Q: What surface does this antibody Fv cover on its target, the THUMP domain of ribosomal RNA large subunit methyltransferase K/L from Pseudomonas savastanoi pv. phaseolicola?

Target sequence: TAYRLCLWSRLANRVLLVLKRFPMKDAEDLYHGVLDVEWQDHLESDGTIAVEFSGHGSGIDNTHFGALKVKDAIVDKLRTPDGERPSVDKINPDLRVHLRLDRGEAILSLDL

Starting antibody: VH: QVQLVQSGAEVKKPGSSVKVSCKASGYTFTNYYINWVRQAPGQGLEWMGRVMSIIGKTDYAEKFKKRVTITADKSTSTAYMELSSLRSEDTAVYYCARSLGPRGRFDYWGQGTLVTVSS VL: EIVLTQSPDFQSVTPKEKVTITCSANSAVNRMYWYQQKPDQSPKLWVHGRGILASGVPSRFSGSGSGTDFTLTINSLEAEDAATYYCHHSSNSSSTFGGGTKVEIK

Computed backbone of the complex, before any changes:
């Protein structure tokens, strides 16, 4: 919440809002780095998400596994006492989340 | 505590315009849309449109598209709805309500602004 | 464009009896919100999009349904539940409400 940037990518025709950059050595670092974001500012607990993970390293060489870790952190942050939680919609989500792993640094963004 | 506080009641003549304000407090204004919903006497709720507070993007209901303008002023955390070419059928209570995204629930509502259109 | 058809328009119900309100969409939706509105008051969020009750809503209320057909149920009507109830769906470009169901105590 302290820092946001908008980035243009002509190759992807994307506008990305960077939420956080953090170092990570493994999947636990990824999970906690994502968990610390105030997801309630971006998504309601009955909303839907899609997560894209790109890059490799830091013990993550399967982008599907990386994407699931990011999703797990978001869901765990937003789970209510009544059991309400976000669900995945890869086609038409409320929020598209991108995690890019580059030389041991995670760059967490929203795809606007 | 989240609040949406609207401007006071107005009486207008047919053919004129009205601009209703909705001042937000208690939350980060730019994280939310402000929706406008009206309710004619004895009738149901009717969505008019909304504005994405951070960039000013709007969506309007087709019925109102040619007559409504919805704006947001980030510096004052205030949204506005202006309805032009008023008719007697526009007599209603006008509400603002916030939603986190375009598909989100309306969790907080303003108190309503009665607009009466009469000769 | 999603159109929501609410039924019935009006119910007068004996205290402690069950109230059933339906909301039908003209095409499938994955979330339906419900609001309670009392006379001279703003609407209040009552049921979240997949049927979980909003904070402070009594457990005698329940929201259910999927696809095109959604239901708000009050399993034992209390006097304070007399109000008008609206279903609501919101999409990327538009938002729509059902016509409302007024519930009164008989």
């Amino acid at each position: 919440t302290a820092y946001r940037l908008c980035l243009w990518s002509r190759l992807a025709n994307r506008v990305l809002l960077v939420l956080k950059r953090f170092p990570m050595k493994d999947a636990e670092d990824l999970y906690h780095g994502v968990l610390d974001v105030e997801w309630q500012d971006h998504l309601e607990s009955d909303g839907t998400i899609a997560v894209e993970f790109s890059g490799h390293g830091s013990g993550i060489d399967n982008t599907h596994f990386g994407a699931l870790k990011v999703k797990d952190a978001i869901v765990d942050k937003l789970r209510t006492p009544d059991g309400e939680r976000p669900s995945v919609d890869k086609i038409n989500p409320d929020l598209r989340v991108h995690l890019r792993l580059d030389r041991g640094e995670a760059i967490l963004s929203l795809d606007l | 505590q989240v609040q949406l506080v609207q401007s006071g009641a107005e009486v207008k003549k047919p053919g004129s315009s009205v601009k209703v304000s909705c001042k937000a407090s208690g939350y980060t204004f730019t994280n939310y849309y402000i929706n406008w919903v009206r309710q004619a006497p004895g009738q149901g709720l009717e969505w008019m449109g909304r504005v994405m507070s951070i960039i000013g993007k709007t969506d309007y209901a087709e019925k109102f598209k040619k007559r409504v303008t919805i704006t947001a002023d980030k510096s004052t955390s205030t949204a506005y709805m202006e309805l032009s070419s008023l008719r007697s059928e526009d007599t209603a209570v006008y509400y603002c309500a916030r939603s986190l995204g375009p598909r989100g629930r309306f969790d907080y509502w303003g108190q309503g602004t009665l607009v009466t259109v009469s000769s | 464009e999603i159109v929501l058809t609410q039924s019935p328009d009006f119910q007068s119900v004996t205290p402690k009896e069950k109230v059933t309100i339906t909301c039908s969409a003209n095409s499938a939706v994955n979330r339906m919100y419900w609001y309670q509105q009392k006379p001279d008051q703003s609407p209040k969020l009552w049921v979240h999009g997949r049927g979980i009750l909003a904070s402070g809503v009594p457990s005698r209320f329940s929201g259910s349904g999927s696809g095109t057909d959604f239901t708000l149920t009050i399993n034992s009507l209390e006097a304070e539940d007399a109000a008008t109830y609206y279903c609501h769906h919101s999409s990327n470009s538009s938002s729509t409400f059902g016509g409302g169901t007024k519930v009164e105590i008989k």

A: It covers mostly loops, rich in acidic residues: the target's Asp41 to Asp46, which begins in a helix, and the regions around Glu84 and Asp94. Numbering is sequential along each chain, including VH and VL. Every structure and binding outcome here is a computational prediction, not a measurement.

Q: The first round swaps VH G104K and VL R50V. VH Gly104 grazes target Glu44, while VL Arg50 rests on target Asp46 and hydrogen-bonds to the backbone of Asp46 and Arg85. What happens?

A: Predicted affinity decreases sharply, and no reliable pose emerges. Valine cannot make arginine's hydrogen bonds, and lysine may crowd the glycine's site, but the two effects cannot be separated. The starting design remains the template, the best so far, on which each round builds.

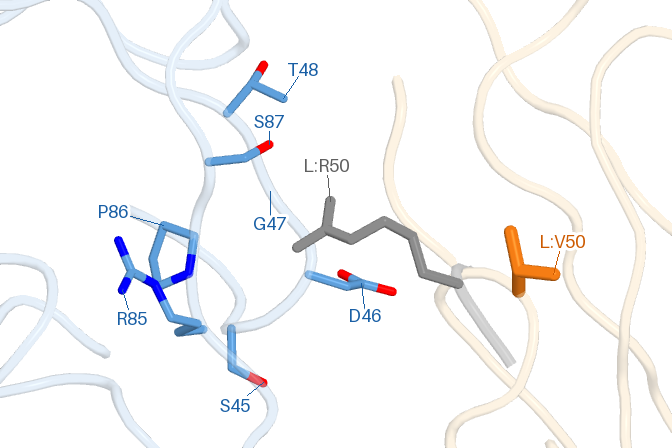
VL R50V on the template's pose near target Asp46 and Arg85, with the old side chain gray, the new one orange and target residues blue. Throughout, dashed lines are the polar contacts of just the one model drawn; a bond that most other predictions lack is treated as absent in the text.

Q: What about VL Y33W with VL G49L? Tyr33 brushes target Asp46, and Gly49 bonds to it through its own backbone.

A: The predicted effect is strongly negative, with no dependable placement of the antibody. Both swaps add bulk beside target Asp46, where room may be scarce. Neither is kept.

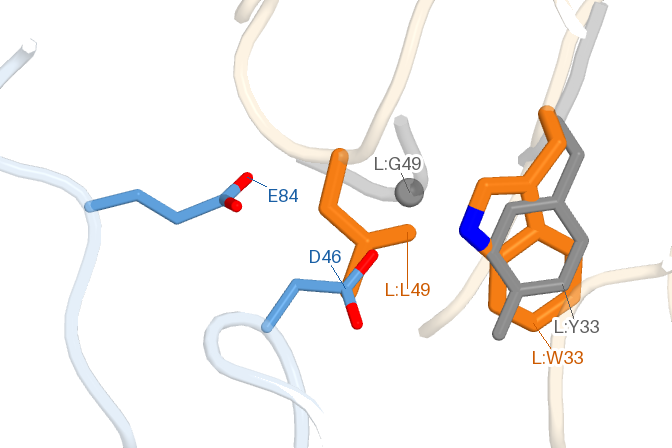
VL G49L and Y33W on the template's pose, with target Asp46 and Glu84.

Q: VL Ile52 lies against target Glu84. How does VL I52K fare?

A: It is predicted to be neutral, so the template stands. Despite its complementary charge, lysine hardly reaches target Glu84, which also loses its bonds to VH Arg105 and VL His48. New contacts, from VH Asn31 to target Asp41 and VH Ile54 to target Leu112, may compensate.

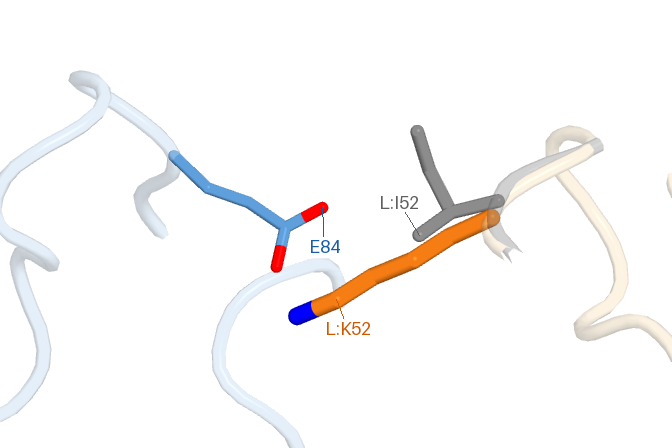
VL I52K beside target Glu84, with the old binder laid onto the new pose.

Q: And VL R31P? That CDR-L1 arginine leans on target Asp46 and forms a salt bridge with target Asp94.

A: This is expected to hurt and is dropped. Proline makes no lasting contact, the pose shifts, and VH Arg103 loses its hold on target Asn92 and Pro93. The long, positive side chain probably helps position the antibody between the two aspartates.

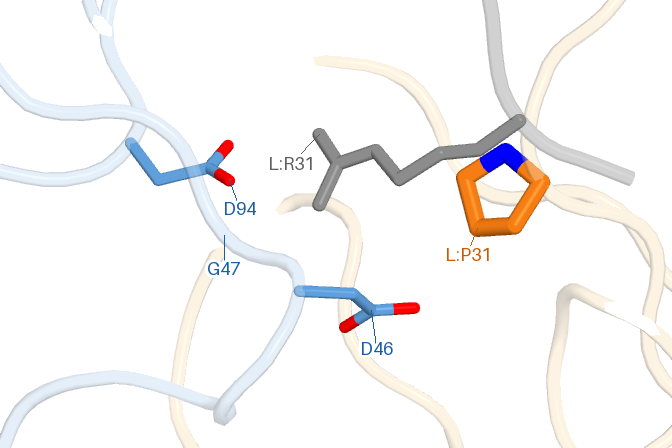
VL R31P with target Asp46 and Asp94.

Q: Next come VL R31Y, R50W and N92S. Both arginines touch target Asp46, Arg31 also pairs with target Asp94, and VL Asn92 skims the target's own Asn92.

A: The combination is predicted to be highly deleterious, yields no trustworthy pose and is discarded. Removing two positive charges from an acidic interface is a plausible cause, though no single swap can be blamed.

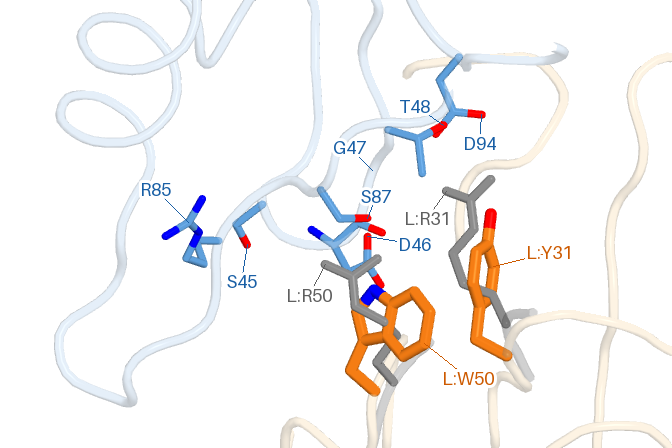
VL R50W and R31Y on the template's pose, near target Asp46, Arg85 and Asp94.

Q: What of VH R103L with VL I52Y? VH Arg103, in CDR-H3, bonds to the backbone of target Asn92 and Pro93 and pairs with Asp94. VL Ile52 touches target Glu84.

A: Predicted affinity increases, and this becomes the template. VH Leu103 keeps only packing against target Asp94, while VL Tyr52 spreads across target Asp82, Gly83 and Glu84. VH Arg105 and VL His48 settle against target Asp46, although Arg105 loses its bridge to Glu84. The broad ring may outweigh the lost bonds, but neither swap is isolated.

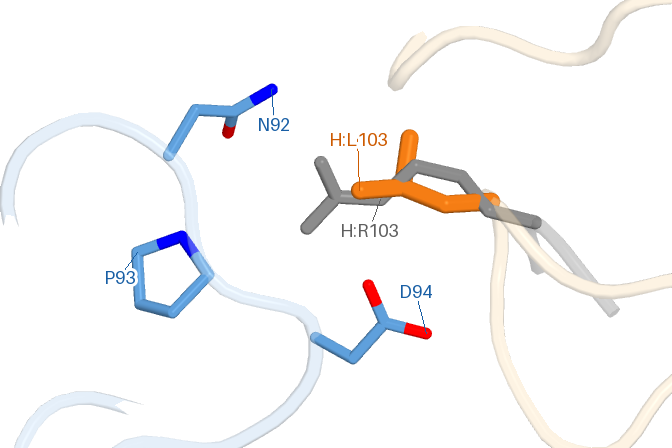
VH R103L with target Asn92, Pro93 and Asp94.

Q: VH Gly101, also in CDR-H3, has no consistent target contact. What does VH G101T do?

A: It is predicted to be beneficial and joins the template. Threonine sits against target Asp94 and hydrogen-bonds to it. A small side chain with a hydroxyl seems to fill unused space while suiting the carboxylate.

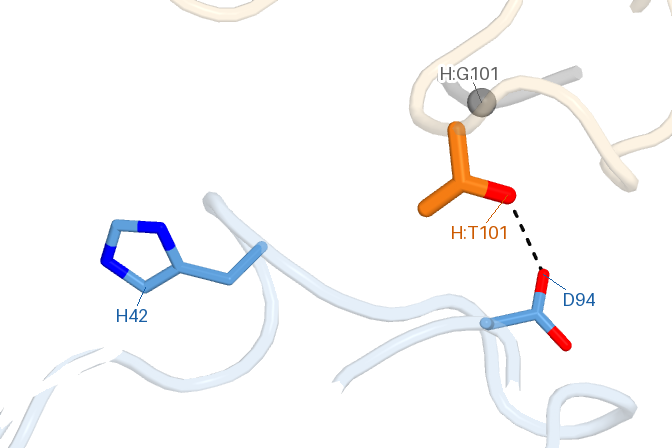
VH G101T with target His42 and Asp94.

Q: VH Leu100 lies along target Asp41, His42, Leu43 and Glu44. What about VH L100I?

A: The predicted effect is negative, so leucine stays. Isoleucine touches the same residues, and VH Ile54 gains contact with target Leu17. These contacts do not explain the decline.

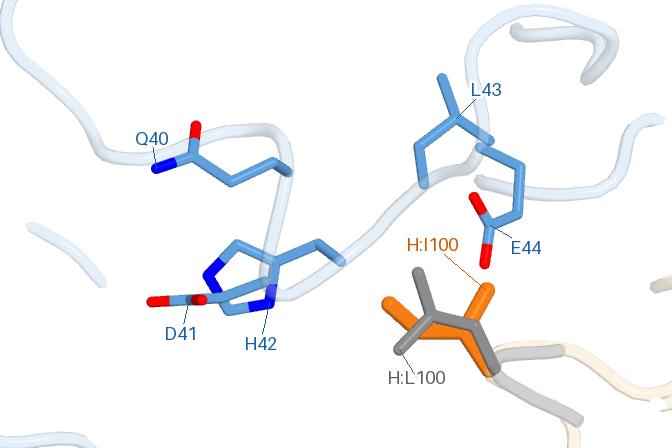
VH L100I beside target Asp41 to Glu44.

Q: Suppose VL R31P comes with VL Y52V. Arg31 pairs with target Asp94, and Tyr52 covers target Asp82 to Glu84.

A: That is expected to hurt badly, and the template is unchanged. No pose is convincing. The proline is already unfavorable alone, and valine probably covers less of the target loop than the ring does.

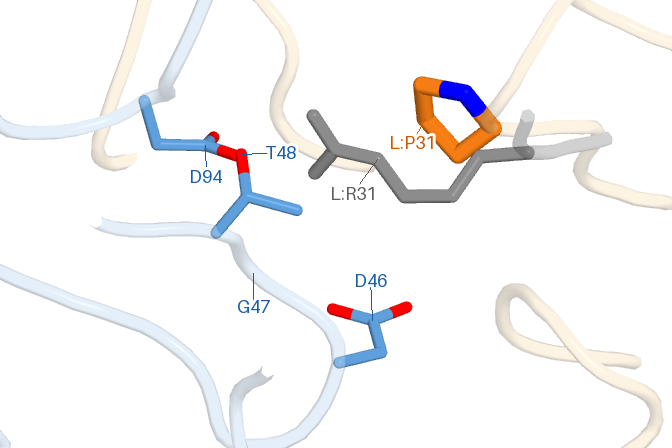
VL R31P on the template's pose, with target Asp46 and Asp94.

Q: How about VL Y33G and VL N92D? Tyr33 lightly touches target Asp46, and VL Asn92 now hydrogen-bonds to target Asn92.

A: Predicted affinity decreases, and both are rejected. Glycine makes no stable contact and aspartate only grazes target Asn92. VL His48 lets go of target Glu84, and VH Arg105 stops packing against target Asp46. The tyrosine may support its neighbors, or the added negative charge may be unwelcome.

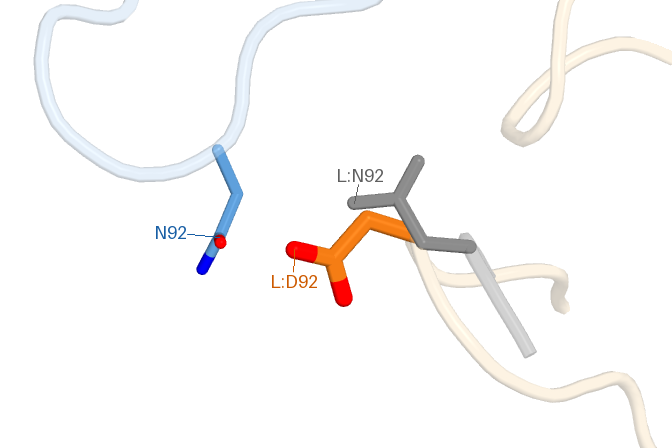
VL N92D with target Asn92.

Q: This round combines VH M52K, L100I and L103R. Met52, in CDR-H2, touches target Leu112, Leu100 lines target Asp41 to Glu44, and Leu103 meets target Asn92 and Asp94.

A: Together they are predicted to be beneficial, giving a new template. VH Arg103 regains its salt bridge and backbone bonds, VH Ile100 adds a backbone bond to target Glu44, and VH Lys52 scarcely meets target Leu112. VH Tyr32 now bonds to target Asp41, and VH Thr101 reaches target Leu43 but loses its bond to Asp94. Target Glu44 loses both its bridge to VH Arg105 and its repulsive neighbor VH Asp107. Restoring arginine may drive the gain, or isoleucine may fit better in this setting; the credit cannot be assigned.

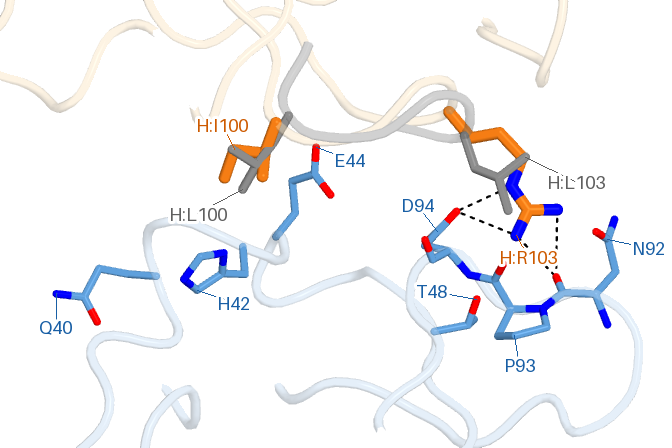
VH L100I and L103R with target His42, Glu44, Asn92, Pro93 and Asp94.

Q: What does VH G104D do on its own? The glycine only just meets target Glu44.

A: The predicted effect is severely negative, with no credible pose, so glycine stays. Aspartate could repel target Glu44 and Asp46. Since the lysine variant also fares poorly, albeit with another swap, limited space or a need for glycine's flexibility may matter more than charge.

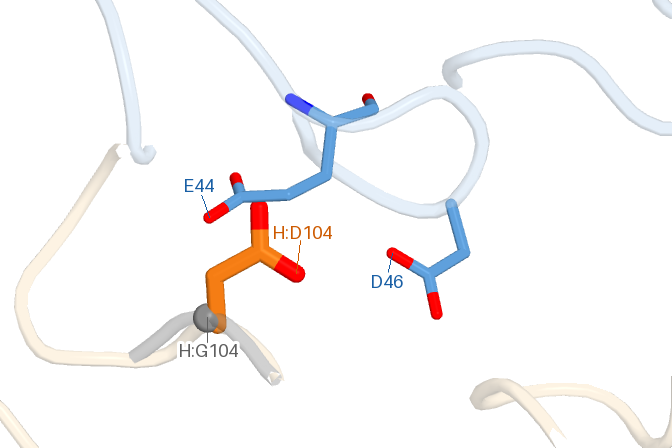
VH G104D on the template's pose, with target Glu44 and Asp46.

Q: Now consider VH Y32H, VH R105L and VL Y52L. Tyr32 bonds to target Asp41. Arg105 rests on target Glu44, bonds to Ser45 and bridges Asp46 and Glu84. Tyr52 covers target Asp82 to Glu84.

A: Predicted affinity decreases steeply, and none is retained. VH His32 still bonds to target Asp41, through the target's backbone, and VL Leu52 keeps target Asp82 and Glu84. VH Leu105, however, merely brushes target Glu44, while VL Arg31 and His48 lose contacts too. The vanished arginine network is the likeliest cause, though not an isolated one.

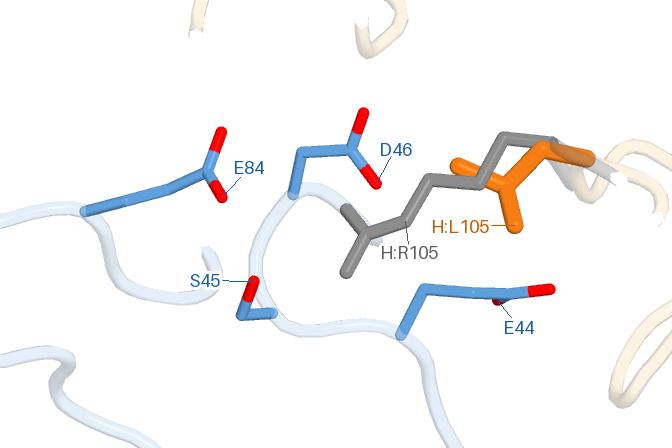
VH R105L with target Glu44, Ser45, Asp46 and Glu84.

Q: And VH R105L with VL R31Y? Both arginines engage target Asp46, with Arg105 also bridging to target Glu84 and Arg31 to target Asp94.

A: The pair is predicted to be very deleterious and is set aside. The antibody finds no well-defined position, presumably because neither replacement can form salt bridges.

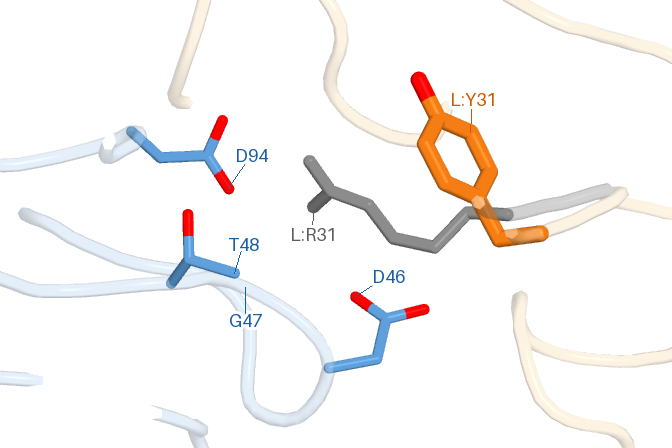
VL R31Y on the template's pose, with target Asp46 and Asp94.

Q: VH Lys52 makes only glancing contact with target Leu112. What follows from VH K52H?

A: Predicted affinity is essentially unchanged, and lysine stays. Histidine has no persistent contact, and VH Tyr32 loses its packing against target Asp41. This position appears peripheral.

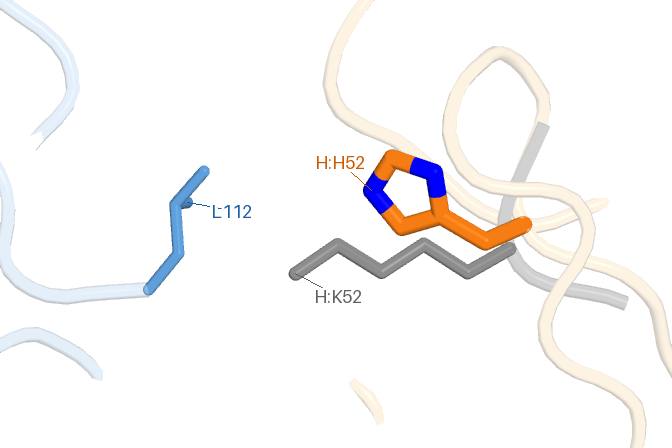
VH K52H with target Leu112.

Q: What about VH R105K, at the arginine touching target Glu44, Ser45, Asp46 and Glu84?

A: It is expected to hurt, so arginine is kept. Lysine only skims target Glu44, and a new bond from VH Arg103 to target Thr48 apparently fails to compensate. Charge alone seems insufficient: arginine's broad guanidinium group can engage several partners at once.

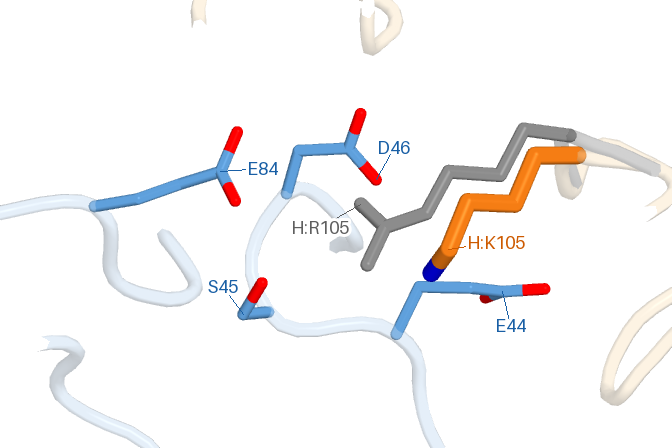
VH R105K with target Glu44, Ser45, Asp46 and Glu84.

Q: Which design is best overall?

A: The template from round eleven, carrying VH M52K, L100I and G101T plus VL I52Y. Its interface is confidently modelled, and its predicted affinity is far above the starting design's.

Final antibody: VH: QVQLVQSGAEVKKPGSSVKVSCKASGYTFTNYYINWVRQAPGQGLEWMGRVKSIIGKTDYAEKFKKRVTITADKSTSTAYMELSSLRSEDTAVYYCARSITPRGRFDYWGQGTLVTVSS VL: EIVLTQSPDFQSVTPKEKVTITCSANSAVNRMYWYQQKPDQSPKLWVHGRGYLASGVPSRFSGSGSGTDFTLTINSLEAEDAATYYCHHSSNSSSTFGGGTKVEIK

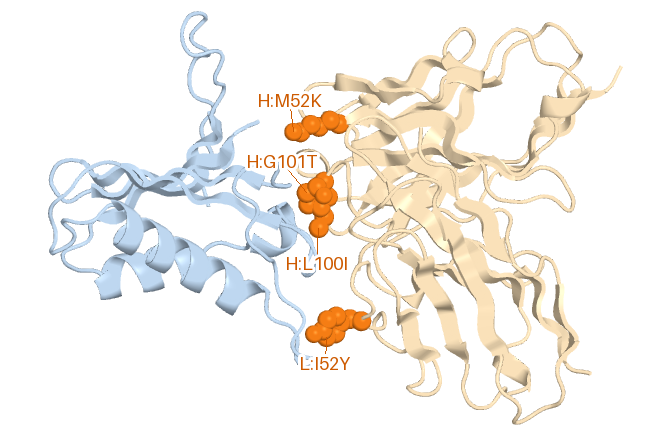
The final complex, with the target pale blue, the binder pale orange and side chains that differ from the start as orange spheres.

Q: What does this target want from a binder?

A: The predictions favor arginines that reach its carboxylates and backbone: VH Arg105 at target Asp46 and Glu84, VL Arg31 at target Asp46 and Asp94, and VH Arg103 at target Asn92 to Asp94, although a design with leucine there also fares well. VL Arg50, His48 and Gly49 add hydrogen bonds around target Asp46, Glu84 and Ser87.

Around these, they favor a branched hydrophobic residue at VH 100 along target His42 to Glu44, with the better isomer uncertain, and a small hydroxyl-bearing one at VH 101, which finally bonds to target Glu44. The best design also places VH Tyr32 on target Asp41 and VL Tyr52 over target Asp82 to Glu84.

They disfavor replacing VH Arg105, even with lysine, or VL Arg31, and giving VH Gly104 a charged side chain. Less certainly, since those swaps come in combinations, they disfavor changing VL Arg50 or Tyr33 and adding bulk at VL Gly49.